User: The target is the antibiotic biosynthesis monooxygenase from the Pseudomonas syringae group.

Target sequence: MNTQVKPIVLIAVLKARPGKEAALKEALLTLVEPSRSEPGNIEYVLFEKSDEAGTFYMRECFEHQAALDAHVATAHYQQFSAAAGELLATPPQLIFLDQVSH

Starting nanobody, numbered sequentially along the chain: EVQLVESGGGLVQPGGSLRLSCAASGFIDSIKVTGWFRQAPGQEREFVALIDDKADYTDYSDSARGRFTISRDNAKNTVYLQMNSLKPEDTGVYFCAATVFVRGGIYTLTLYWGQGTQVTVSS

Predicted structure:
Amino acid sequence: MNTQVKPIVLIAVLKARPGKEAALKEALLTLVEPSRSEPGNIEYVLFEKSDEAGTFYMRECFEHQAALDAHVATAHYQQFSAAAGELLATPPQLIFLDQVSH
Amino acid sequence: EVQLVESGGGLVQPGGSLRLSCAASGFIDSIKVTGWFRQAPGQEREFVALIDDKADYTDYSDSARGRFTISRDNAKNTVYLQMNSLKPEDTGVYFCAATVFVRGGIYTLTLYWGQGTQVTVSS
């Protein structure tokens, strides 16, 4: 039985609609600093796929589930999400990960 | 799939009050956050207020803070926006939006929108 609170680790996959690659990149960049300022955020790092411009990965880590829930319930996330419908080809995909190396 | 229906908009004098309602139906158990946005003619939608599914978190835009109150009634699957001390600059179409976890092999976060309700504050 694990009595310690596990961090929530995920990669969010965000793919721009054709012609919206630069706009999506800018919108995602504006999200980084506010997200890192959240009390329960451990990591928030934006990547663009090297061989596919306009496809982005956000590597995210939160202290626990409540911190992830709080992230979604922020003004900066909701403002991004409202704008994202015109920028994203598909809804963001979330890939949750369990750390297996220490 | 989630459907959202806004109501409660109308014409009101400056300084007046309105209460907007957002009734949710469909796969409502997956809703994590419900928010209100507004759009004036010729402007982009702007954030107004949010509430999470447990009512643990609320937040407001600077223009709404102190005048508007967001709340929820989970028995009715409805989120409310009480708007007090209304000003002409509050005029616009008010949209309800719900952030939903959707599962289909890989999790996604999807934002669903209502159709909007008109609020007009005449000077």

Advisor: All structures and binding outcomes here are computed predictions, not laboratory measurements.

User: What does glutamate in place of the binder's Leu111 do?

Advisor: Leu111, in CDR3, rests against target Ser81 and Ala82. The edit brings a large predicted loss. No reliable binding pose emerges, possibly because a charge is costly to bury against this stretch of helix.

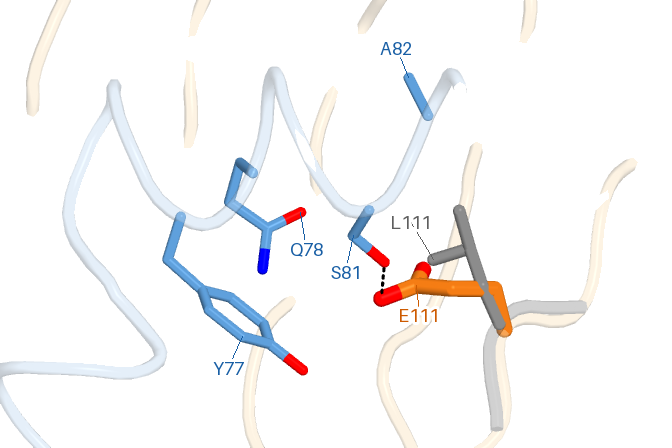
Glutamate in place of binder Leu111, with the old side chain gray, the new one orange, and target Tyr77, Gln78, Ser81 and Ala82 blue. The close-ups each come from a single predicted structure, whose polar contacts are dashed; the text follows the consensus of the predictions, so the two can differ.

User: And arginine in place of Leu50?

Advisor: This CDR2 leucine meets target Ala73, Thr74 and Gln78. The design ranks far below the start and cannot be placed confidently on the target. A long, charged side chain probably fits badly in a spot suited to leucine's shape.

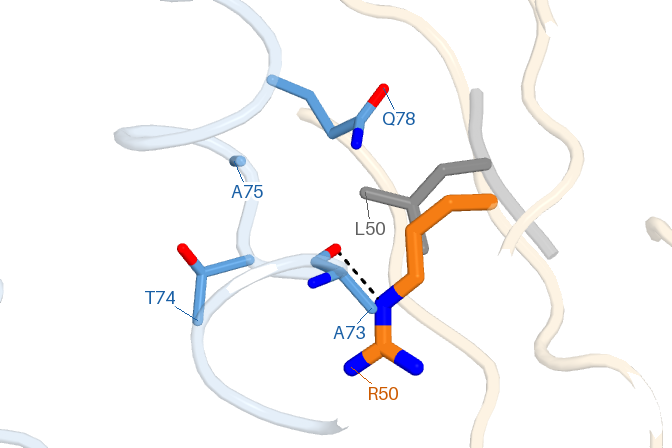
Arginine in place of binder Leu50, near target Ala73, Thr74, Ala75 and Gln78.

User: What about asparagine in place of Asp52, with aspartate in place of Leu111?

Advisor: Asp52, in CDR2, only grazes target Ala73, while Leu111 covers target Ser81 and Ala82. Predicted affinity is much lower, and the pose is uncertain. The earlier glutamate result makes the charge at 111 the likelier cause, though this design cannot separate the edits.

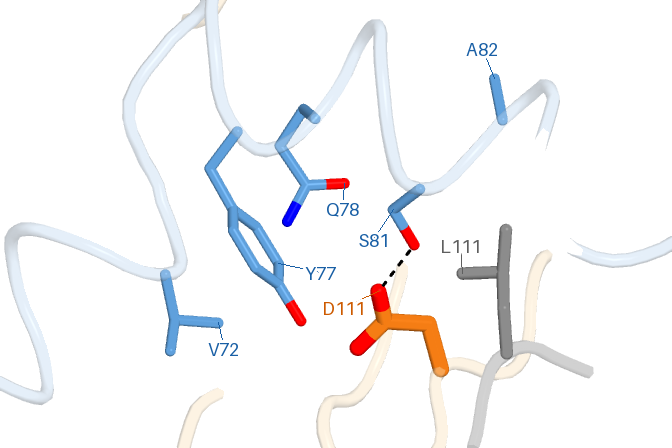
Aspartate in place of binder Leu111, near target Tyr77, Gln78, Ser81 and Ala82.

User: How does serine in place of Val33 fare?

Advisor: Val33, in CDR1, sits against target Val72, Ala73 and Gln78. Serine is predicted to weaken binding greatly, leaving no dependable pose. Being smaller and polar, it presumably cannot cover this largely nonpolar patch.

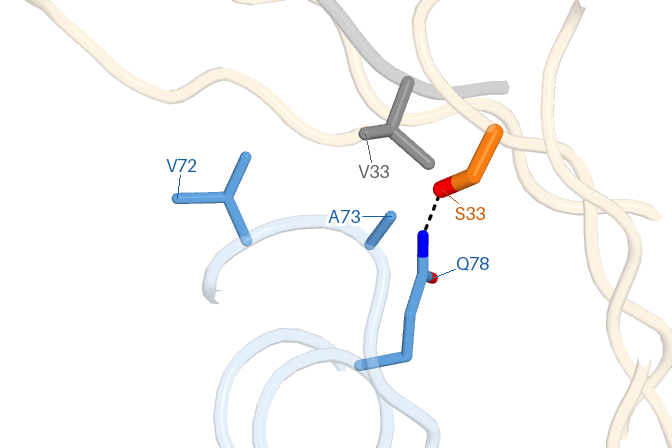
Serine in place of binder Val33, near target Val72, Ala73 and Gln78.

User: And tryptophan in place of Leu109?

Advisor: Leu109, in CDR3, touches target Leu94 and shares a backbone hydrogen bond with target Pro92. This design is a far poorer predicted binder. Its placement is unresolved, but the bulky ring may crowd the site and disturb the backbone pairing.

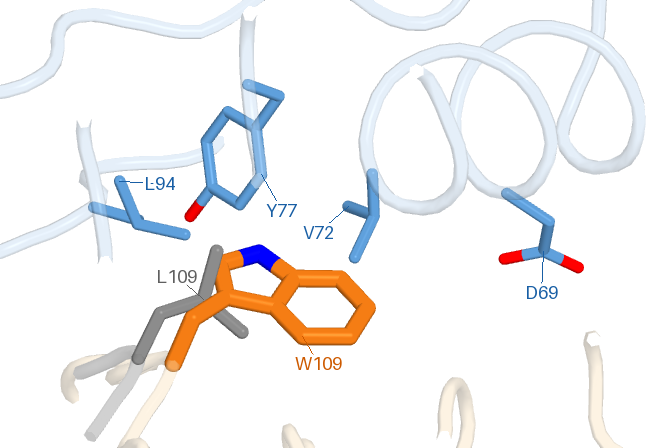
Tryptophan in place of binder Leu109, near target Asp69, Val72, Tyr77 and Leu94.

User: What happens with valine in place of Tyr107?

Advisor: Tyr107, in CDR3, leans on target Phe96, and its backbone hydrogen bonds to that of target Leu94. The edit gives a predicted gain, making this the running best. Valine keeps the bond and now packs against Leu94 itself. Side chains branched at the beta carbon favor an extended backbone, which may help CDR3 pair with the target's strand.

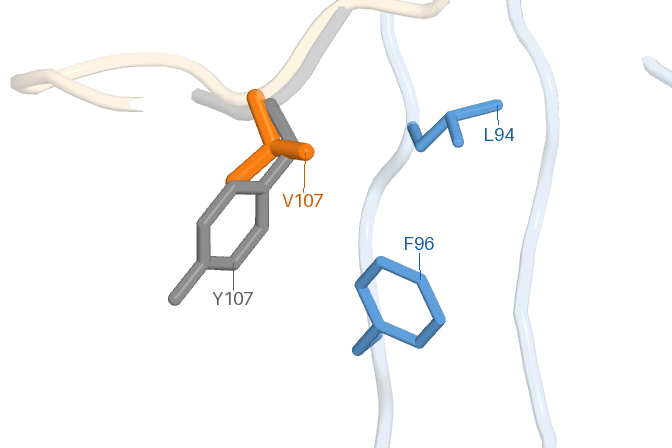
Valine in place of binder Tyr107, near target Leu94 and Phe96.

User: Keeping Val107, what about alanine in place of Val100?

Advisor: Val100 lies in CDR3 but has no consistent contact with the target. Predicted affinity is essentially unchanged, so the running best keeps valine. Alanine makes no lasting contact either, which probably explains the tolerance, although binder Leu50 loses touch with target Thr74.

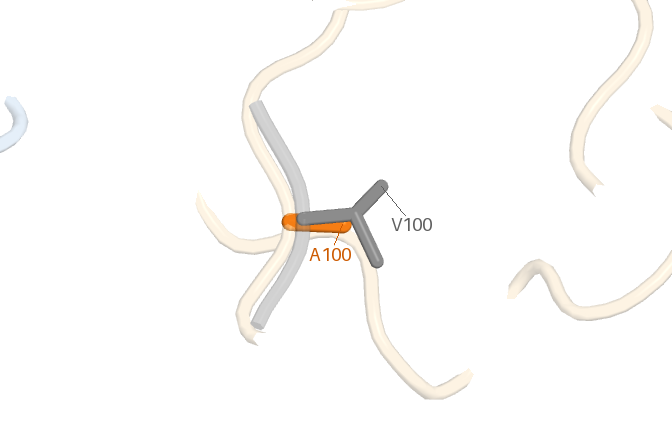
Alanine in place of binder Val100, with no target residue close enough to draw.

User: And isoleucine in place of Asp59, with tyrosine in place of Ile106?

Advisor: Asp59, in CDR2, brushes target Ala75, and Ile106, in CDR3, lies against target Gln93. The pair ranks far below the running best. With no trustworthy pose, this design alone cannot show whether the lost charge or the added bulk is responsible.

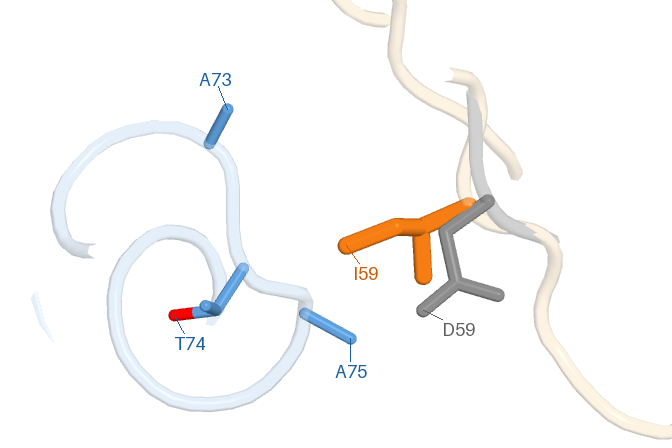
Isoleucine in place of binder Asp59, laid onto the earlier design's pose near target Ala73, Thr74 and Ala75.

User: How about leucine in place of Asp59, with methionine in place of Phe101?

Advisor: Asp59 skims target Ala75, while Phe101, in CDR3, contacts target Leu68, Val72 and Leu94 in the running best. The predicted loss is large. Leu59 reaches target Thr74 and Ala75, but Met101 finds no steady partner. Binder Val33 and Leu50 lose target Gln78 and Thr74 respectively, and the backbone bond from binder Leu109 to target Pro92 disappears. Removing the ring from a hydrophobic cluster may loosen the interface, though either edit could contribute.

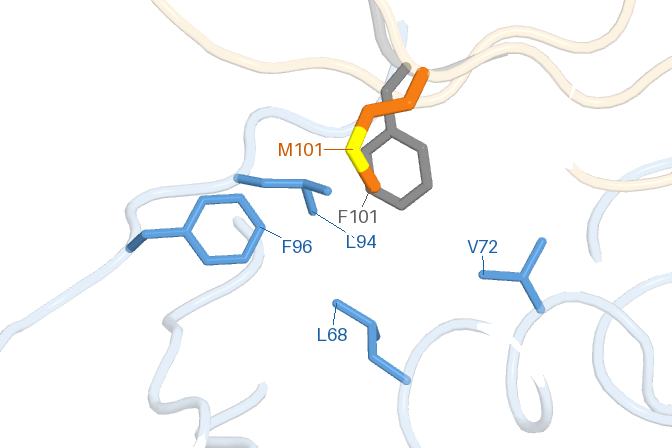
Methionine in place of binder Phe101, near target Leu68, Val72, Leu94 and Phe96.

User: What does aspartate in place of Leu50 do?

Advisor: Leu50 still sits against target Ala73, Thr74 and Gln78. Predicted affinity is far lower, and no convincing complex forms. Both charges fare badly here, suggesting that the site needs a well-fitting nonpolar group.

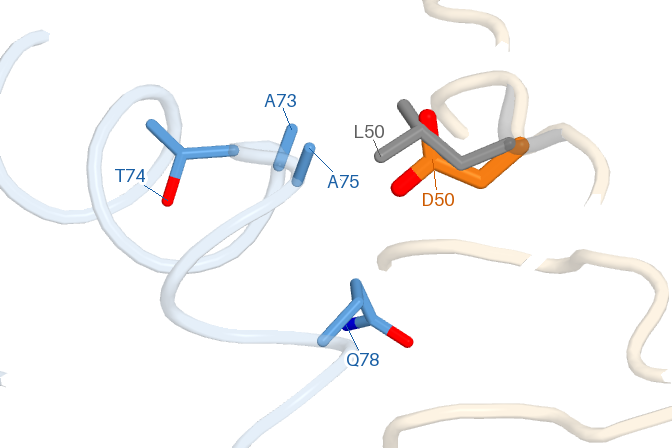
Aspartate in place of binder Leu50, laid onto the earlier design's pose near target Ala73, Thr74, Ala75 and Gln78.

User: And methionine in place of Leu50?

Advisor: The same contacts with target Ala73, Thr74 and Gln78 are at stake. This design also ranks far lower. Methionine keeps Ala73 and Gln78 but misses Thr74. Elsewhere, binder Tyr57 gains contact with target Asp69, and binder Tyr57 and Asp59 hydrogen bond to the backbones of target Ala66 and Ala75 respectively. The contacts do not readily explain so large a drop, but leucine's branched shape may matter as much as its hydrophobicity.

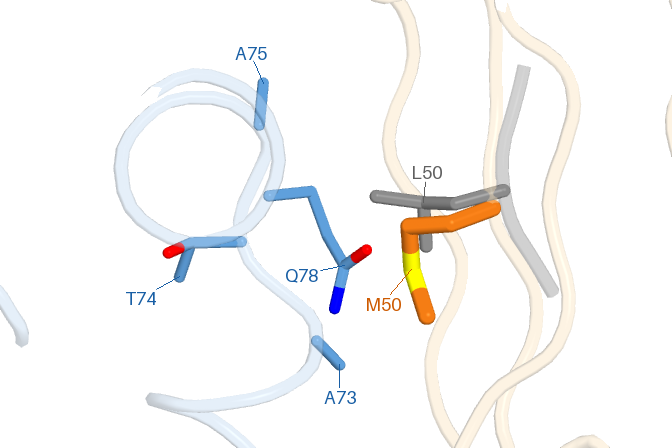
Methionine in place of binder Leu50, near target Ala73, Thr74, Ala75 and Gln78.

User: What about histidine in place of Leu50, with methionine in place of Asp52?

Advisor: Leu50 covers target Ala73, Thr74 and Gln78, and Asp52 just reaches Ala73. Together the edits are predicted to weaken binding sharply. His50 keeps leucine's partners and hydrogen bonds to the backbone of target Ala73, while Met52 meets target Asp69, Ala70 and Ala73. Binder Lys32 gains a salt bridge with target Asp69, but binder Val33 loses target Gln78. The added contacts apparently do not compensate, and the other edits at 50 point to the missing leucine as a likely cause.

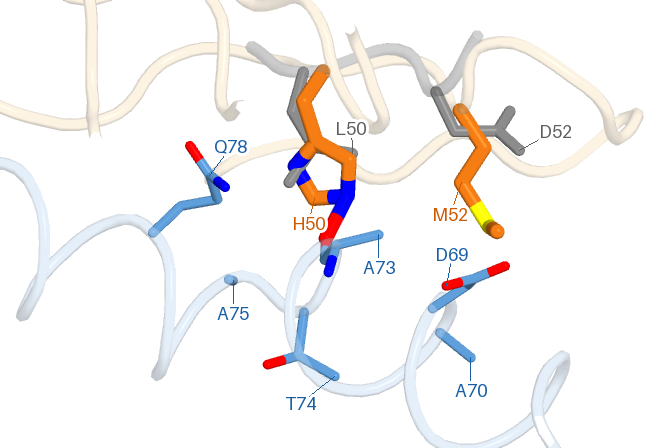
Histidine and methionine in place of binder Leu50 and Asp52, near target Asp69, Ala70, Ala73, Thr74 and Gln78.

User: How does isoleucine in place of Asp59 fare alone?

Advisor: Asp59 has only glancing contact with target Ala75. The design is a much poorer predicted binder, with no settled pose. This edit alone could therefore account for the earlier loss alongside Tyr106. So light a contact does not explain the effect, though aspartate might support the shape of CDR2.

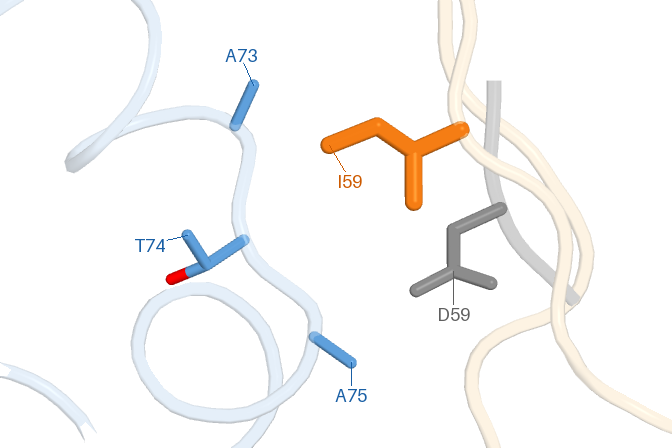
Isoleucine in place of binder Asp59, near target Ala73, Thr74 and Ala75.

User: And isoleucine in place of Leu109?

Advisor: In the running best, Leu109 touches target Tyr77 and Leu94 and bonds to the backbone of target Pro92. Isoleucine is predicted to strengthen binding and is carried forward. It retains those interactions and adds packing against target Val72 and Pro92. Branching closer to the backbone probably fills this space more snugly, without tryptophan's bulk.

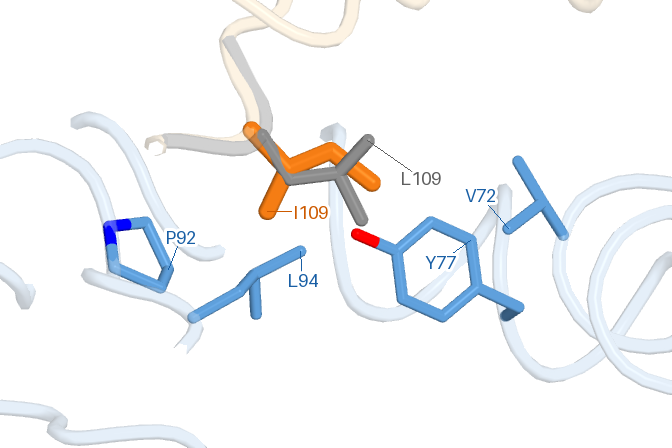
Isoleucine in place of binder Leu109, near target Val72, Tyr77, Pro92 and Leu94.

User: What about asparagine in place of Asp52, with isoleucine in place of Tyr57?

Advisor: In CDR2, Asp52 grazes target Ala73, and Tyr57 rests on target Ala70 and Ala73. The design ranks higher, so both edits join the running best. Each new residue keeps its predecessor's contacts, while binder Thr99 and Ile109 lose target Val72. The contacts leave the gain unexplained, and neither edit can take sole credit.

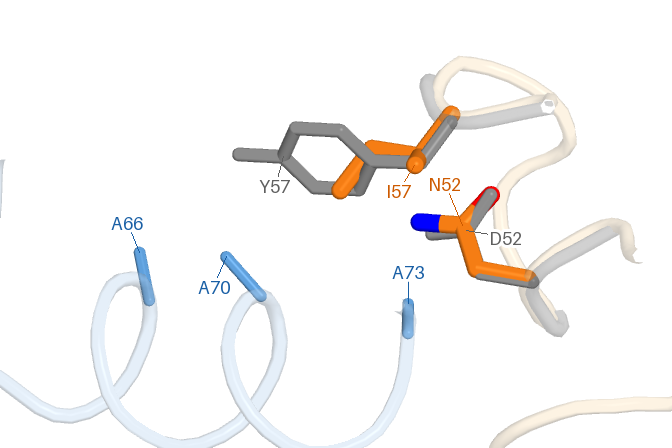
Isoleucine and asparagine in place of binder Tyr57 and Asp52, near target Ala66, Ala70 and Ala73.

User: And histidine in place of Thr99, with tyrosine in place of Ile106?

Advisor: In CDR3, Thr99 hydrogen bonds to target Gln78, and Ile106 touches target Gln93. The result is a predicted loss, so neither edit is kept. His99 hydrogen bonds to target Gln78 and Ser81 and packs against target Val72, Tyr77 and Ser81, while Tyr106 stays on Gln93. However, binder Val33 loses target Gln78, and binder Leu111 loses target Ala82. The larger histidine may displace its neighbors, but tyrosine could also be responsible.

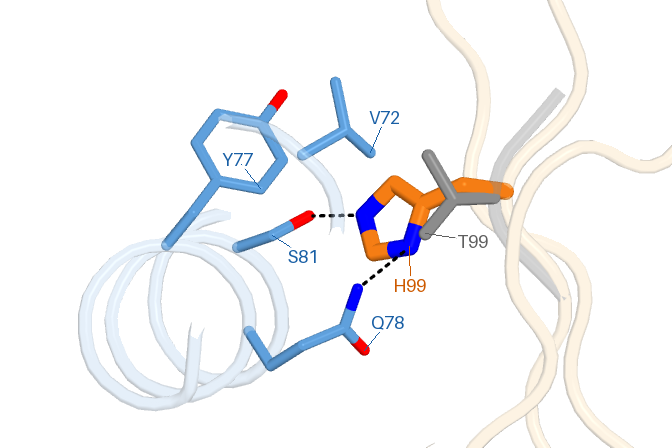
Histidine in place of binder Thr99, near target Val72, Tyr77, Gln78 and Ser81.

User: Which design ranks highest overall?

Advisor: It is the one carrying Asn52, Ile57, Val107 and Ile109, a far better predicted binder than the start, with a confidently modelled interface.

Its sequence: EVQLVESGGGLVQPGGSLRLSCAASGFIDSIKVTGWFRQAPGQEREFVALINDKADITDYSDSARGRFTISRDNAKNTVYLQMNSLKPEDTGVYFCAATVFVRGGIVTITLYWGQGTQVTVSS

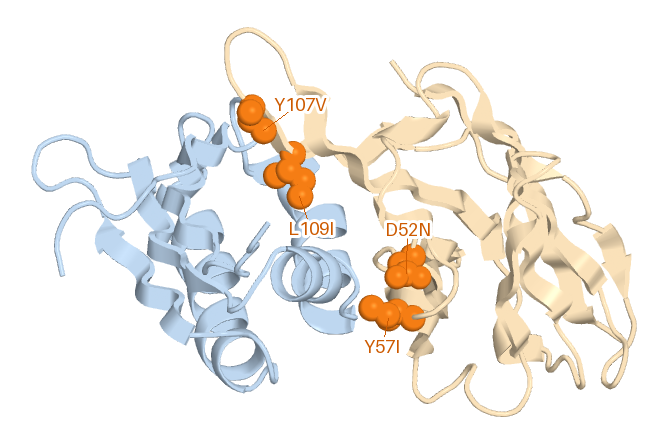
The final complex, with the target pale blue, the binder pale orange, and side chains that differ from the start as orange spheres.

User: What does this target want from a binder?

Advisor: The predictions favor closely fitted nonpolar side chains over the target's mostly helical stretch from Leu68 to Ala82. Binder Val33, Leu50, Ile57, Phe101 and Leu111 supply these, along with framework Phe37, Phe47 and Trp113. Binder Thr99 adds a hydrogen bond to target Gln78, and binder Lys32 a salt bridge to target Asp69.

Along the target's strand, they favor compact, beta-branched residues at binder positions 107 and 109, whose backbones pair with target Leu94 and Pro92. In CDR2, they favor keeping Leu50 and Asp59, and support Asn52 and Ile57 only as a pair.

They disfavor negative charge at binder position 111, serine at 33, tryptophan at 109, isoleucine at 59 and every replacement tried at 50. Met101, His99 and Tyr106 are suspect, though none appears alone. Throughout, extra contacts are no guarantee of higher predicted affinity.